Mutational analysis of a nanobody designed against a TnsA endonuclease N-terminal domain-containing protein

The target was a TnsA endonuclease N-terminal domain-containing protein from a Gammaproteobacteria bacterium.

Target sequence: MASKFHQSFFHPNNPKKYVGKGSIKMRSSWETTFAMFCDNDPNVLEWASESIRIPYFNPLTRKKTTYVPDFLVRYKDARGKEVVELVEIKPYKQSVFEGRQNQKQKEVVAVNHAKWKAAQMFCKAKGIQFRVVTEKELYRK

Starting nanobody, numbered sequentially along the chain: QVQLVESGGGLVQPGRSLRLSCAASGYDLGFRTKAWYRQAPGKQRELVASISILGSTTYADSVKGRFTISRDNGKNTVYLQMNSLKPEDTAVYYCNVDNEDYWGQGTQVTVSS

Computed backbone of the complex, before any changes:
């Protein structure tokens, strides 16, 4: 109900940079913040939301399933070289194991690490980069 | 080491077709932006067609409807199908990938009676 009727569509100011298909749905304010960065930053040349499906093995369910990372971005780095990068946006606490995590929180981290291992292998095979972006990177600069 | 090898140019009569190929080695073209440029004598190099990291295509107005850019990721190759060729299409055609530093040597296309 709520996500379906709110606001969820992103409308870029620079639609020619967007290379995904269909409407652009945002599932969190963090994703919206990153999409606004892609849309506005002159070093971002092309971007897409939820465009690639990657198979992985879920260690909790013991089943093969798929993972869809948040963004695919082509951009110029600080040296002016073009990079294609697959980006996952995730809270820091869901990306690392810490001593004060209960079992459910540890399971979330374990599933995320399985997804990201599969994504890293996929990106290596395709000659692109993979990066997990947390709130520490998203709002720091 | 990245190599781009263009082929398929030649001399043809107006109204005929040519298919240019650009085969890449040492570099996976899959999630890369691929483009064809052309340069006629005394003119600046101009974009003819491009294909995005996810496969959407863009064409110069002068070739839209006559030229088609495509890719075969299995062969690591990008193509330019050029139909209904005109004398104005005479140029050296260059393959380009993601970065202005990766160019082929060019292939000459001449359209003349």
């Amino acid at each position: 109900m709520a996500s379906k009727f709110h606001q969820s569509f992103f409308h870029p100011n620079n639609p020619k940079k967007y290379v995904g298909k269909g409407s652009i749905k945002m599932r969190s304010s963090w994703e919206t913040t990153f999409a606004m960065f892609c849309d506005n930053d002159p070093n971002v040349l092309e971007w897409a939301s939820e465009s690639i499906r990657i198979p992985y093995f879920n260690p909790l369910t013991r089943k093969k399933t798929t993972y869809v990372p948040d963004f695919l971005v082509r951009y110029k780095d600080a040296r002016g070289k073009e990079v294609v990068e697959l980006v996952e946006i995730k809270p820091y606490k869901q990306s690392v194991f810490e001593g004060r995590q209960n079992q459910k929180q540890k399971e979330v981290v374990a599933v995320n690490h399985a997804k990201w291992k599969a994504a890293q292998m996929f990106c290596k095979a395709k000659g692109i980069q993979f990066r997990v972006v947390t709130e520490k990177e998203l709002y720091r600069k | 080491q990245v190599q781009l090898v263009e082929s398929g140019g030649g001399l043809v009569q107006p109204g005929r077709s040519l298919r240019l190929s650009c085969a890449a080695s040492g570099y996976d073209l899959g999630f890369r932006t691929k483009a064809w440029y052309r340069q006629a004598p005394g003119k600046q190099r101009e974009l003819v067609a491009s294909i995005s990291i996810l496969g959407s295509t863009t064409y110069a107005d002068s070739v839209k409807g006559r030229f088609t850019i495509s890719r075969d990721n299995g062969k690591n190759t990008v193509y330019l199908q050029m139909n209904s060729l005109k004398p104005e299409d005479t140029a050296v055609y260059y393959c380009n990938v993601d970065n202005e530093d990766y160019w082929g040597q060019g292939t000459q296309v001449t359209v003349s009676s």

All structures and outcomes here reflect how a computational model saw the interface, and none was measured in the laboratory.

Round 1 introduced Leu54→Ile into the nanobody's CDR2, where the leucine rested against target Val19, Ser51 and Leu72. The mutation was predicted to impair binding, and the starting sequence remained the working design. The variant could not be placed reliably on the target. Since the two residues are isomers, the site probably distinguished shape, with isoleucine branching closer to the backbone.

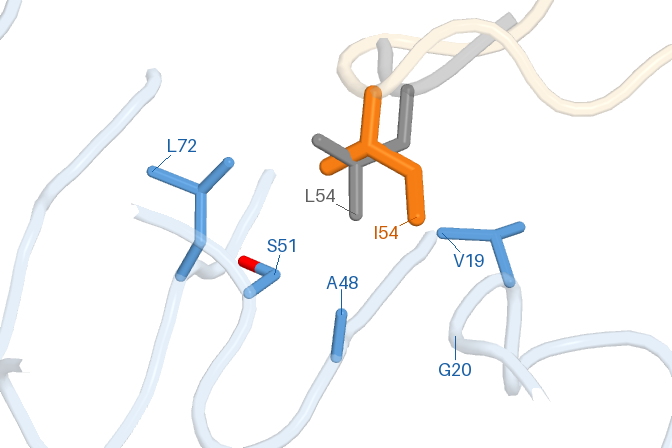
Leu54→Ile near target Val19, Ser51 and Leu72, with the old side chain in gray, the new one in orange and target residues in blue. Here and below, any dashes link polar atoms that lie close in one sampled model; the text counts only contacts that most of the models share.

Round 2 tested Asp98→Glu in CDR3, at an aspartate lying close to the like-charged target Glu82. The variant came out behind in the prediction and was dropped. It had no dependable binding pose, so the cause was uncertain, although a longer side chain may have brought the negative charges closer together.

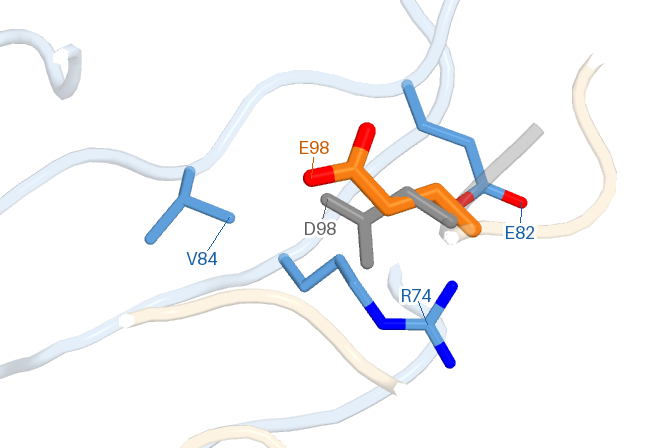
Asp98→Glu with target Arg74, Glu82 and Val84.

Round 3 combined Ile53→Asn with Asp98→Asn. Ile53, in CDR2, contacted target Val19, Glu46, Leu72 and Arg74 and hydrogen-bonded to Glu46 through its backbone, while Asp98 sat near Glu82. The pair was predicted to be highly damaging and was rejected. No convincing complex formed. Losing the hydrophobic isoleucine could have outweighed any relief of charge repulsion, but the two effects could not be separated.

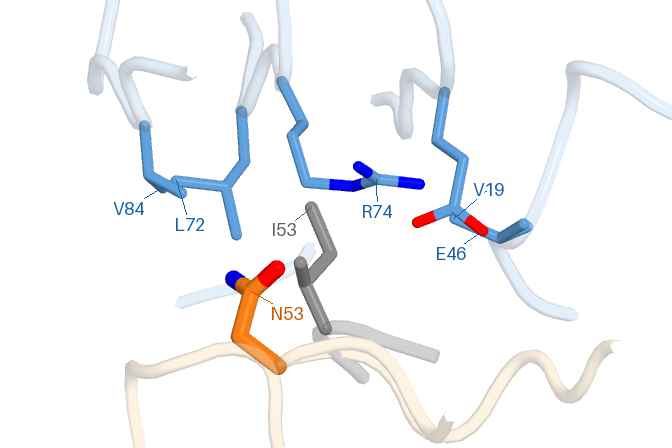
Ile53→Asn with target Val19, Glu46, Leu72, Arg74 and Val84.

In round 4, Thr33→Tyr replaced a CDR1 threonine that hydrogen-bonded to target Glu46 and Arg74 and also leaned on the arginine. The modelled interaction got stronger, and the variant became the working design. Tyr33 gave up the hydrogen bonds but stayed against Arg74. An aromatic ring offers a broad face to an arginine side chain, which may have been worth more than the polar contacts.

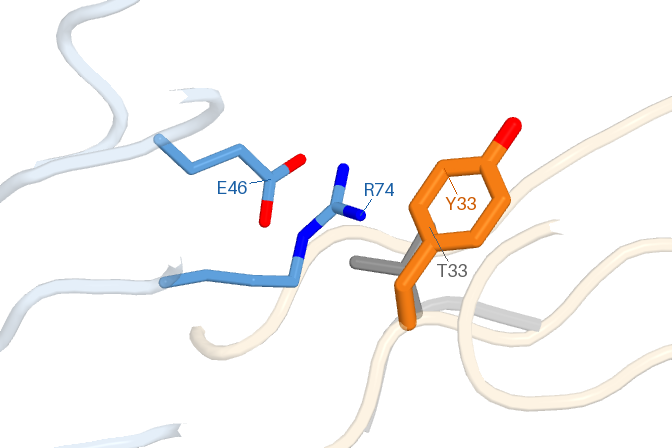
Thr33→Tyr beside target Glu46 and Arg74.

Round 5 paired Ser56→Gly in CDR2 with Asp101→Leu in CDR3. The serine only grazed target Val19, and the aspartate lay at the fringe of Lys81 and Glu82. Together the mutations were predicted to impair binding, and neither was kept. Both new residues lacked persistent contact with the target. Added loop flexibility or the loss of a polar group near charged residues might have been responsible.

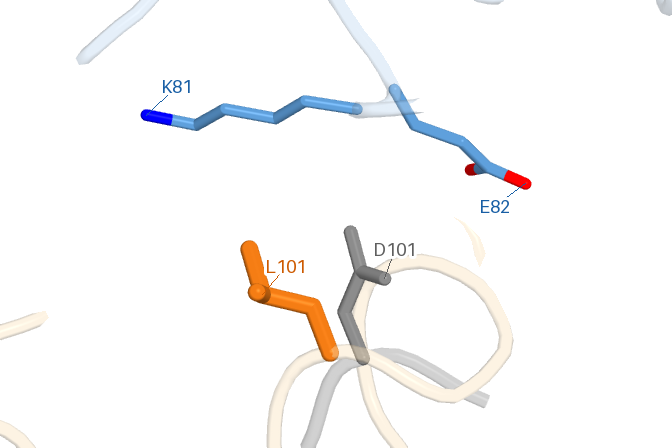
Asp101→Leu near target Lys81 and Glu82.

Round 6 made Tyr33→Gly, removing the ring that lay against target Arg74. The modelled interaction became much weaker, so tyrosine stayed. The glycine variant found no reliable pose. With tyrosine ahead of threonine and glycine far behind tyrosine, the position appeared to reward side-chain surface that could cover the arginine.

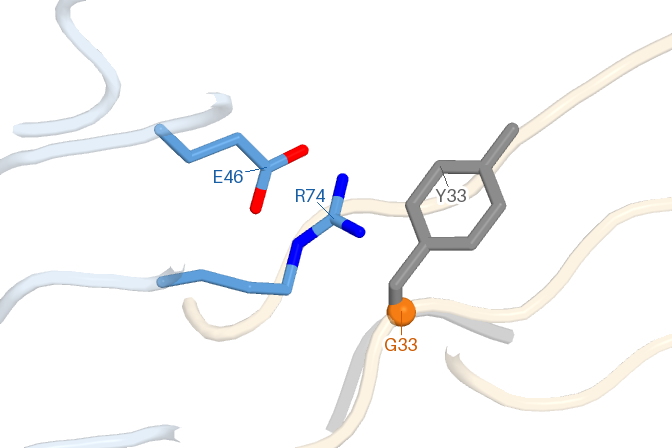
Tyr33→Gly beside target Glu46 and Arg74.

Round 7 examined Asn99→Ser in CDR3, where the asparagine made only glancing contact with target Arg74 and Glu82. This variant came out far ahead in the prediction and was adopted. Ser99 hydrogen-bonded to both residues, and nanobody Arg32 gained contact with target Val84. A short side chain whose hydroxyl can both donate and accept hydrogen bonds probably suited the space beside these opposite charges.

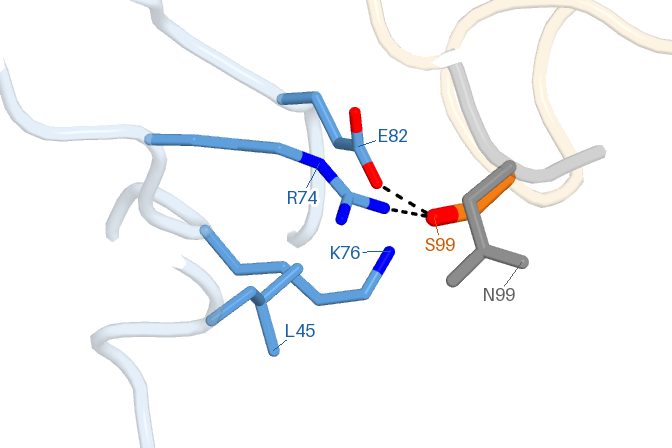
Asn99→Ser with target Leu45, Arg74, Lys76 and Glu82.

In round 8, Ser99→Lys exchanged the hydroxyl bonded to target Arg74 and Glu82 for a long, positive side chain. Predicted binding weakened, and serine was retained. Lys99 merely brushed the two residues. Although lysine could in principle pair with Glu82, its length and the nearby positive charge of Arg74 may have prevented this.

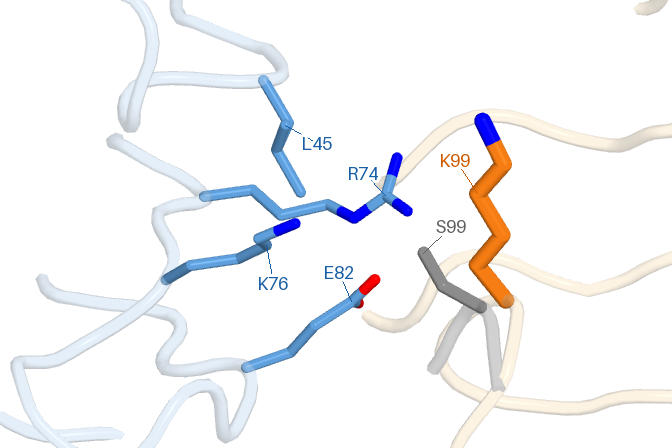
Ser99→Lys with target Leu45, Arg74, Lys76 and Glu82.

Round 9 introduced Phe31→Trp in CDR1. The phenylalanine nestled among target Ile52, Phe122, Lys126 and Ile128. The mutation was predicted to be severely damaging and was discarded. Trp31 kept the other contacts but lost Ile128, suggesting that its larger, fused ring could not seat properly in this mostly hydrophobic pocket.

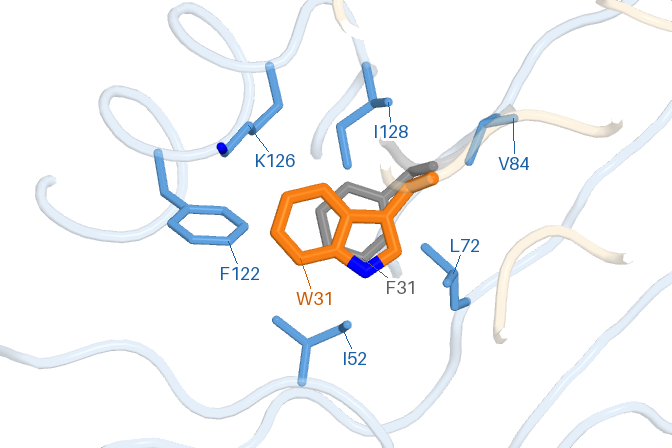
Phe31→Trp among target Ile52, Phe122, Lys126 and Ile128.

Round 10 combined Phe31→Tyr, in the same pocket, with Ser56→Lys, at the serine that skimmed target Val19. The pair was predicted to improve binding, and both mutations entered the working design. Tyr31 preserved the phenylalanine's contacts. Lys56 lay along Val19 and hydrogen-bonded to the backbone of target Tyr18, while nanobody Ser99 added a backbone hydrogen bond to Glu82. The reach of lysine offered a plausible explanation, but neither mutation was tested alone.

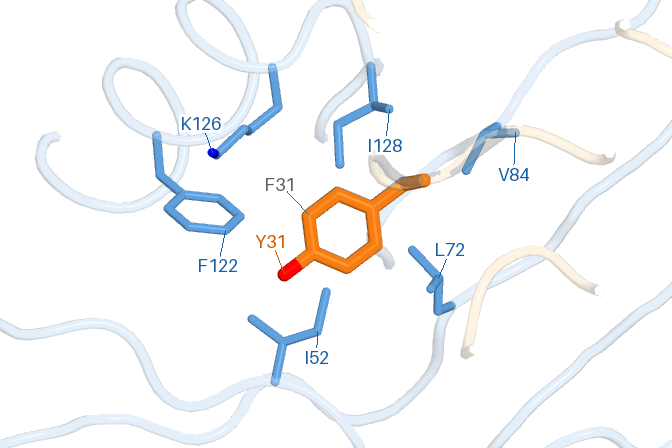
Phe31→Tyr among target Ile52, Phe122, Lys126 and Ile128.

Round 11 tested Asp101→Glu at a nanobody aspartate that by then hydrogen-bonded to the backbone of target Glu82. The mutation was predicted to be tolerated, with no clear gain or loss, and the working design kept aspartate. Glu101 formed a salt bridge with target Lys81 instead, apparently trading one polar contact for another of similar value.

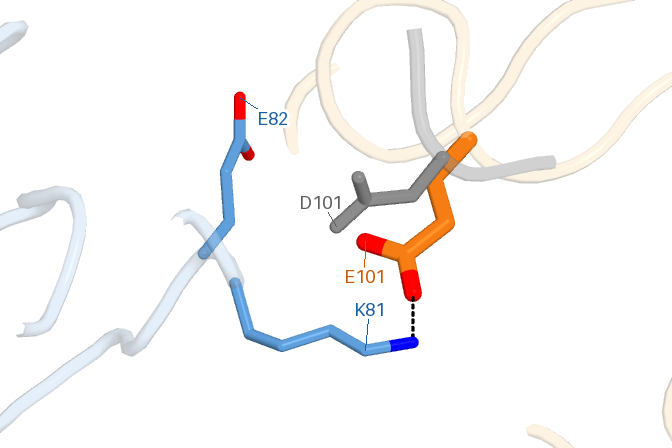
Asp101→Glu near target Lys81 and Glu82.

In round 12, Arg32→Met altered a CDR1 arginine that rested on target Val84 and hydrogen-bonded to the backbone of Gly127. The variant fell far behind in the prediction and was set aside. Met32 touched that region only lightly, and nanobody Ser99 and Asp101 lost their backbone-mediated hydrogen bonds to Glu82. Methionine cannot replace arginine's hydrogen-bond donors, and the wider losses suggested that Arg32 also helped hold CDR3 against the target.

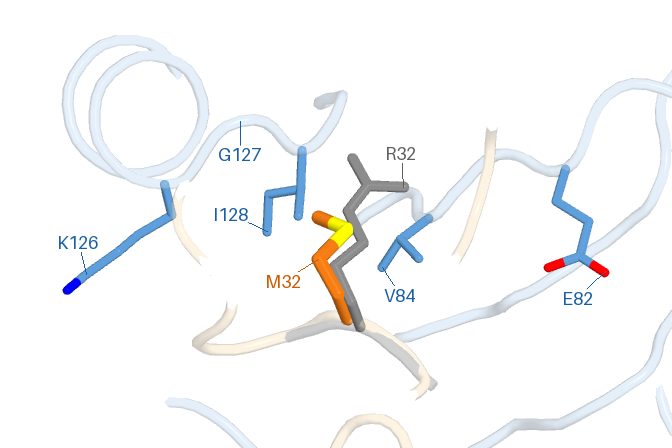
Arg32→Met with target Glu82, Val84, Lys126, Gly127 and Ile128.

Round 13 revisited Ser99→Lys in the updated working design, where serine bonded to target Arg74 and, through both side chain and backbone, to Glu82. The modelled interaction again got weaker, and the mutation was rejected. Lysine once more made only marginal contact, so its apparent mismatch persisted despite the changes at nanobody positions 31 and 56.

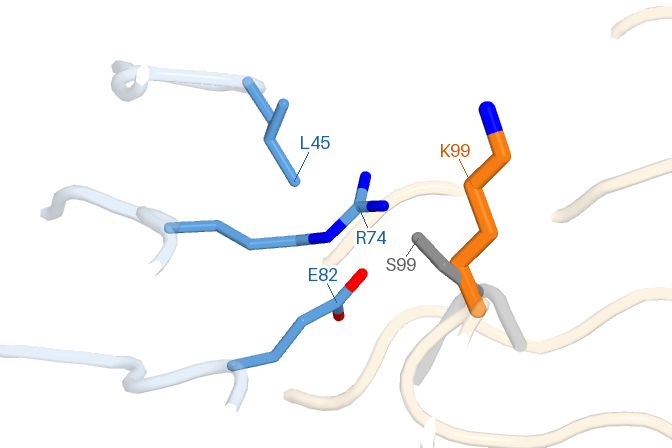
Ser99→Lys with target Leu45, Arg74 and Glu82.

Round 14 made Leu54→Pro at the nanobody leucine contacting target Val19, Ser51 and Leu72. Binding was predicted to be greatly impaired, and leucine stayed. Pro54 reached the same residues, but neighboring Ile53 lost its contact with target Val19 and its backbone hydrogen bond to Glu46, and Arg32 came away from target Val84. Proline's constrained backbone probably distorted CDR2, so that the cost appeared at other positions.

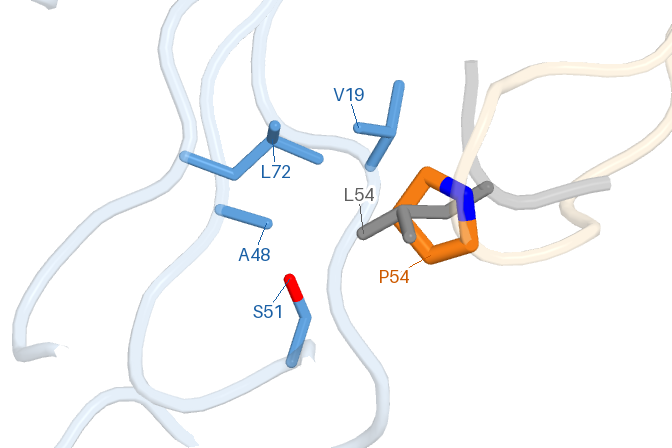
Leu54→Pro with target Val19, Ala48, Ser51 and Leu72.

Round 15 applied Ser99→Asn, returning the starting residue to the position that bonded to target Arg74 and Glu82. The reversion came out behind in the prediction and was not kept. Asn99 made only faint contact, as it had originally. Polarity alone thus seemed insufficient, and serine's small size probably mattered as well.

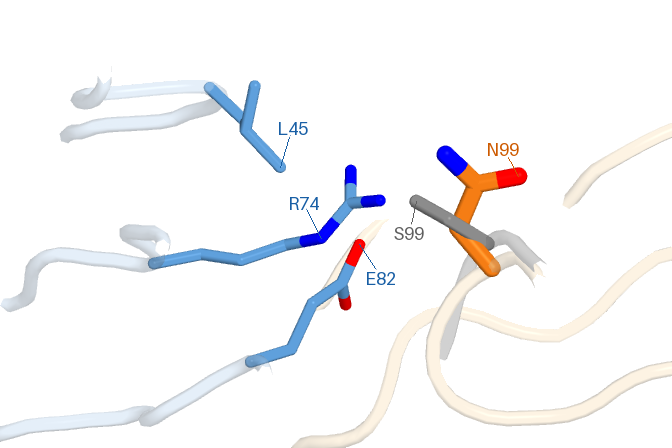
Ser99→Asn with target Leu45, Arg74 and Glu82.

In round 16, Leu54→Arg put a charged residue in place of the leucine lying on target Val19, Ser51 and Leu72. The modelled interaction weakened sharply, leaving the working design unchanged. No trustworthy pose emerged. A long, charged side chain was presumably hard to accommodate on a largely nonpolar patch that fitted leucine.

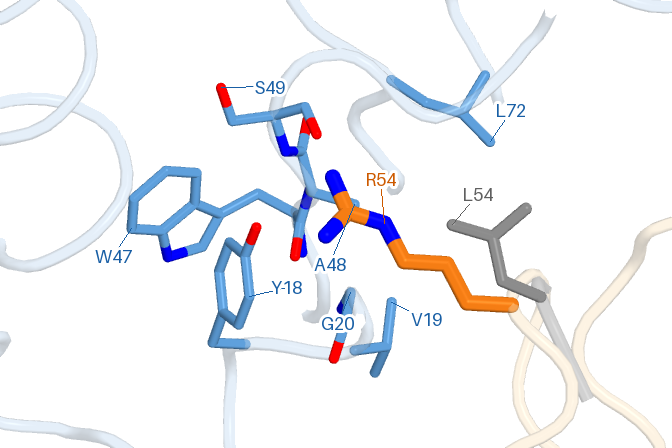
Leu54→Arg, overlaid on the earlier design's pose, near target Val19, Ala48, Ser49 and Leu72.

Round 17 tested Tyr31→Asn at the nanobody ring seated among target Ile52, Phe122, Lys126 and Ile128. The mutation was predicted to be damaging, and tyrosine was retained. Asn31 only skirted these residues and Val84. It was probably too small and polar to fill the pocket, whereas tryptophan had seemed too large.

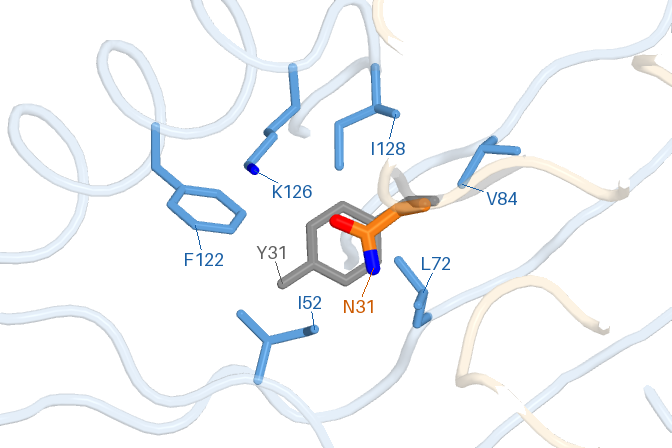
Tyr31→Asn among target Ile52, Val84, Phe122, Lys126 and Ile128.

Round 18 introduced Leu54→Tyr, again replacing the leucine on target Val19, Ser51 and Leu72. The variant came out behind in the prediction and was not adopted. Tyr54 contacted Val19, Gly20 and Ser51 and hydrogen-bonded to the Ser51 backbone, but it no longer reached Leu72. Nanobody Ile53 shifted off target Val19 and onto Glu46 and Val73. The new contacts apparently did not compensate for disturbing the original hydrophobic fit.

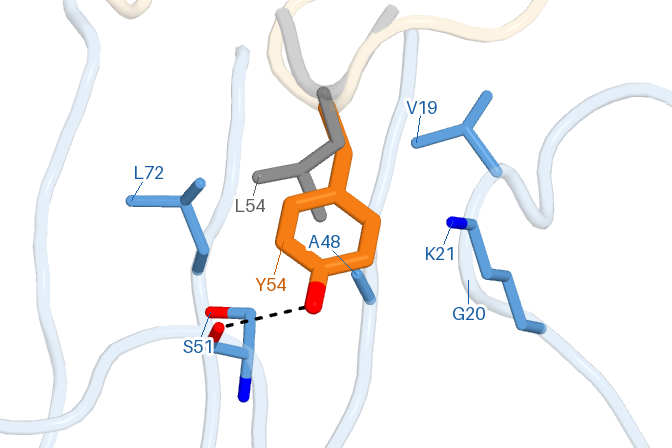
Leu54→Tyr with target Val19, Gly20, Ser51 and Leu72.

The best design overall was the one from round 10, carrying Phe31→Tyr, Thr33→Tyr, Ser56→Lys and Asn99→Ser. Its interface was modelled with confidence, and it was predicted to bind far better than the starting nanobody.

Final sequence: QVQLVESGGGLVQPGRSLRLSCAASGYDLGYRYKAWYRQAPGKQRELVASISILGKTTYADSVKGRFTISRDNGKNTVYLQMNSLKPEDTAVYYCNVDSEDYWGQGTQVTVSS

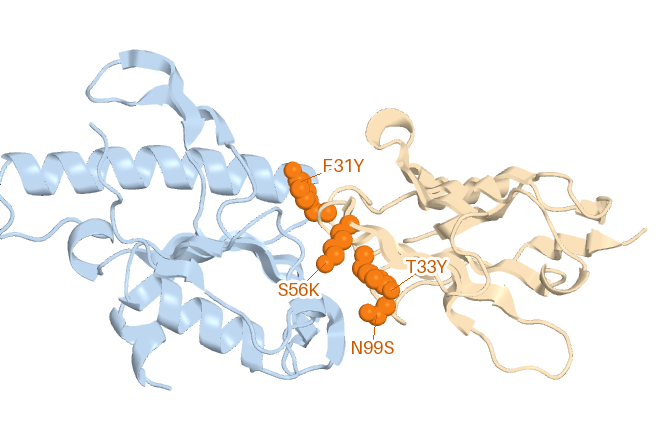
The final complex, with the target in pale blue, the nanobody in pale orange and side chains that differ from the start as orange spheres.

In CDR1, the predictions favored a single aromatic ring at position 31 for the pocket formed by target Ile52, Phe122, Lys126 and Ile128, arginine at 32 to reach Val84 and the Gly127 backbone, and tyrosine at 33 to cover Arg74. In CDR2, they favored leucine at 54 against target Val19, Ser51 and Leu72. Hydrophobic Ile53 and the long Lys56 also lay on Val19, although both were varied only in double mutants. In CDR3, serine at 99 was preferred for bonding to target Arg74 and Glu82, either acidic residue served at 101, and aspartate did better than glutamate at 98.

The predictions argued against tryptophan or asparagine at nanobody position 31, methionine at 32, glycine at 33, lysine or asparagine at 99, and every replacement tried at 54. Overall, they favored side chains closely matched to each site in size and shape, since an added hydrogen bond or salt bridge did not by itself ensure a stronger modelled interaction.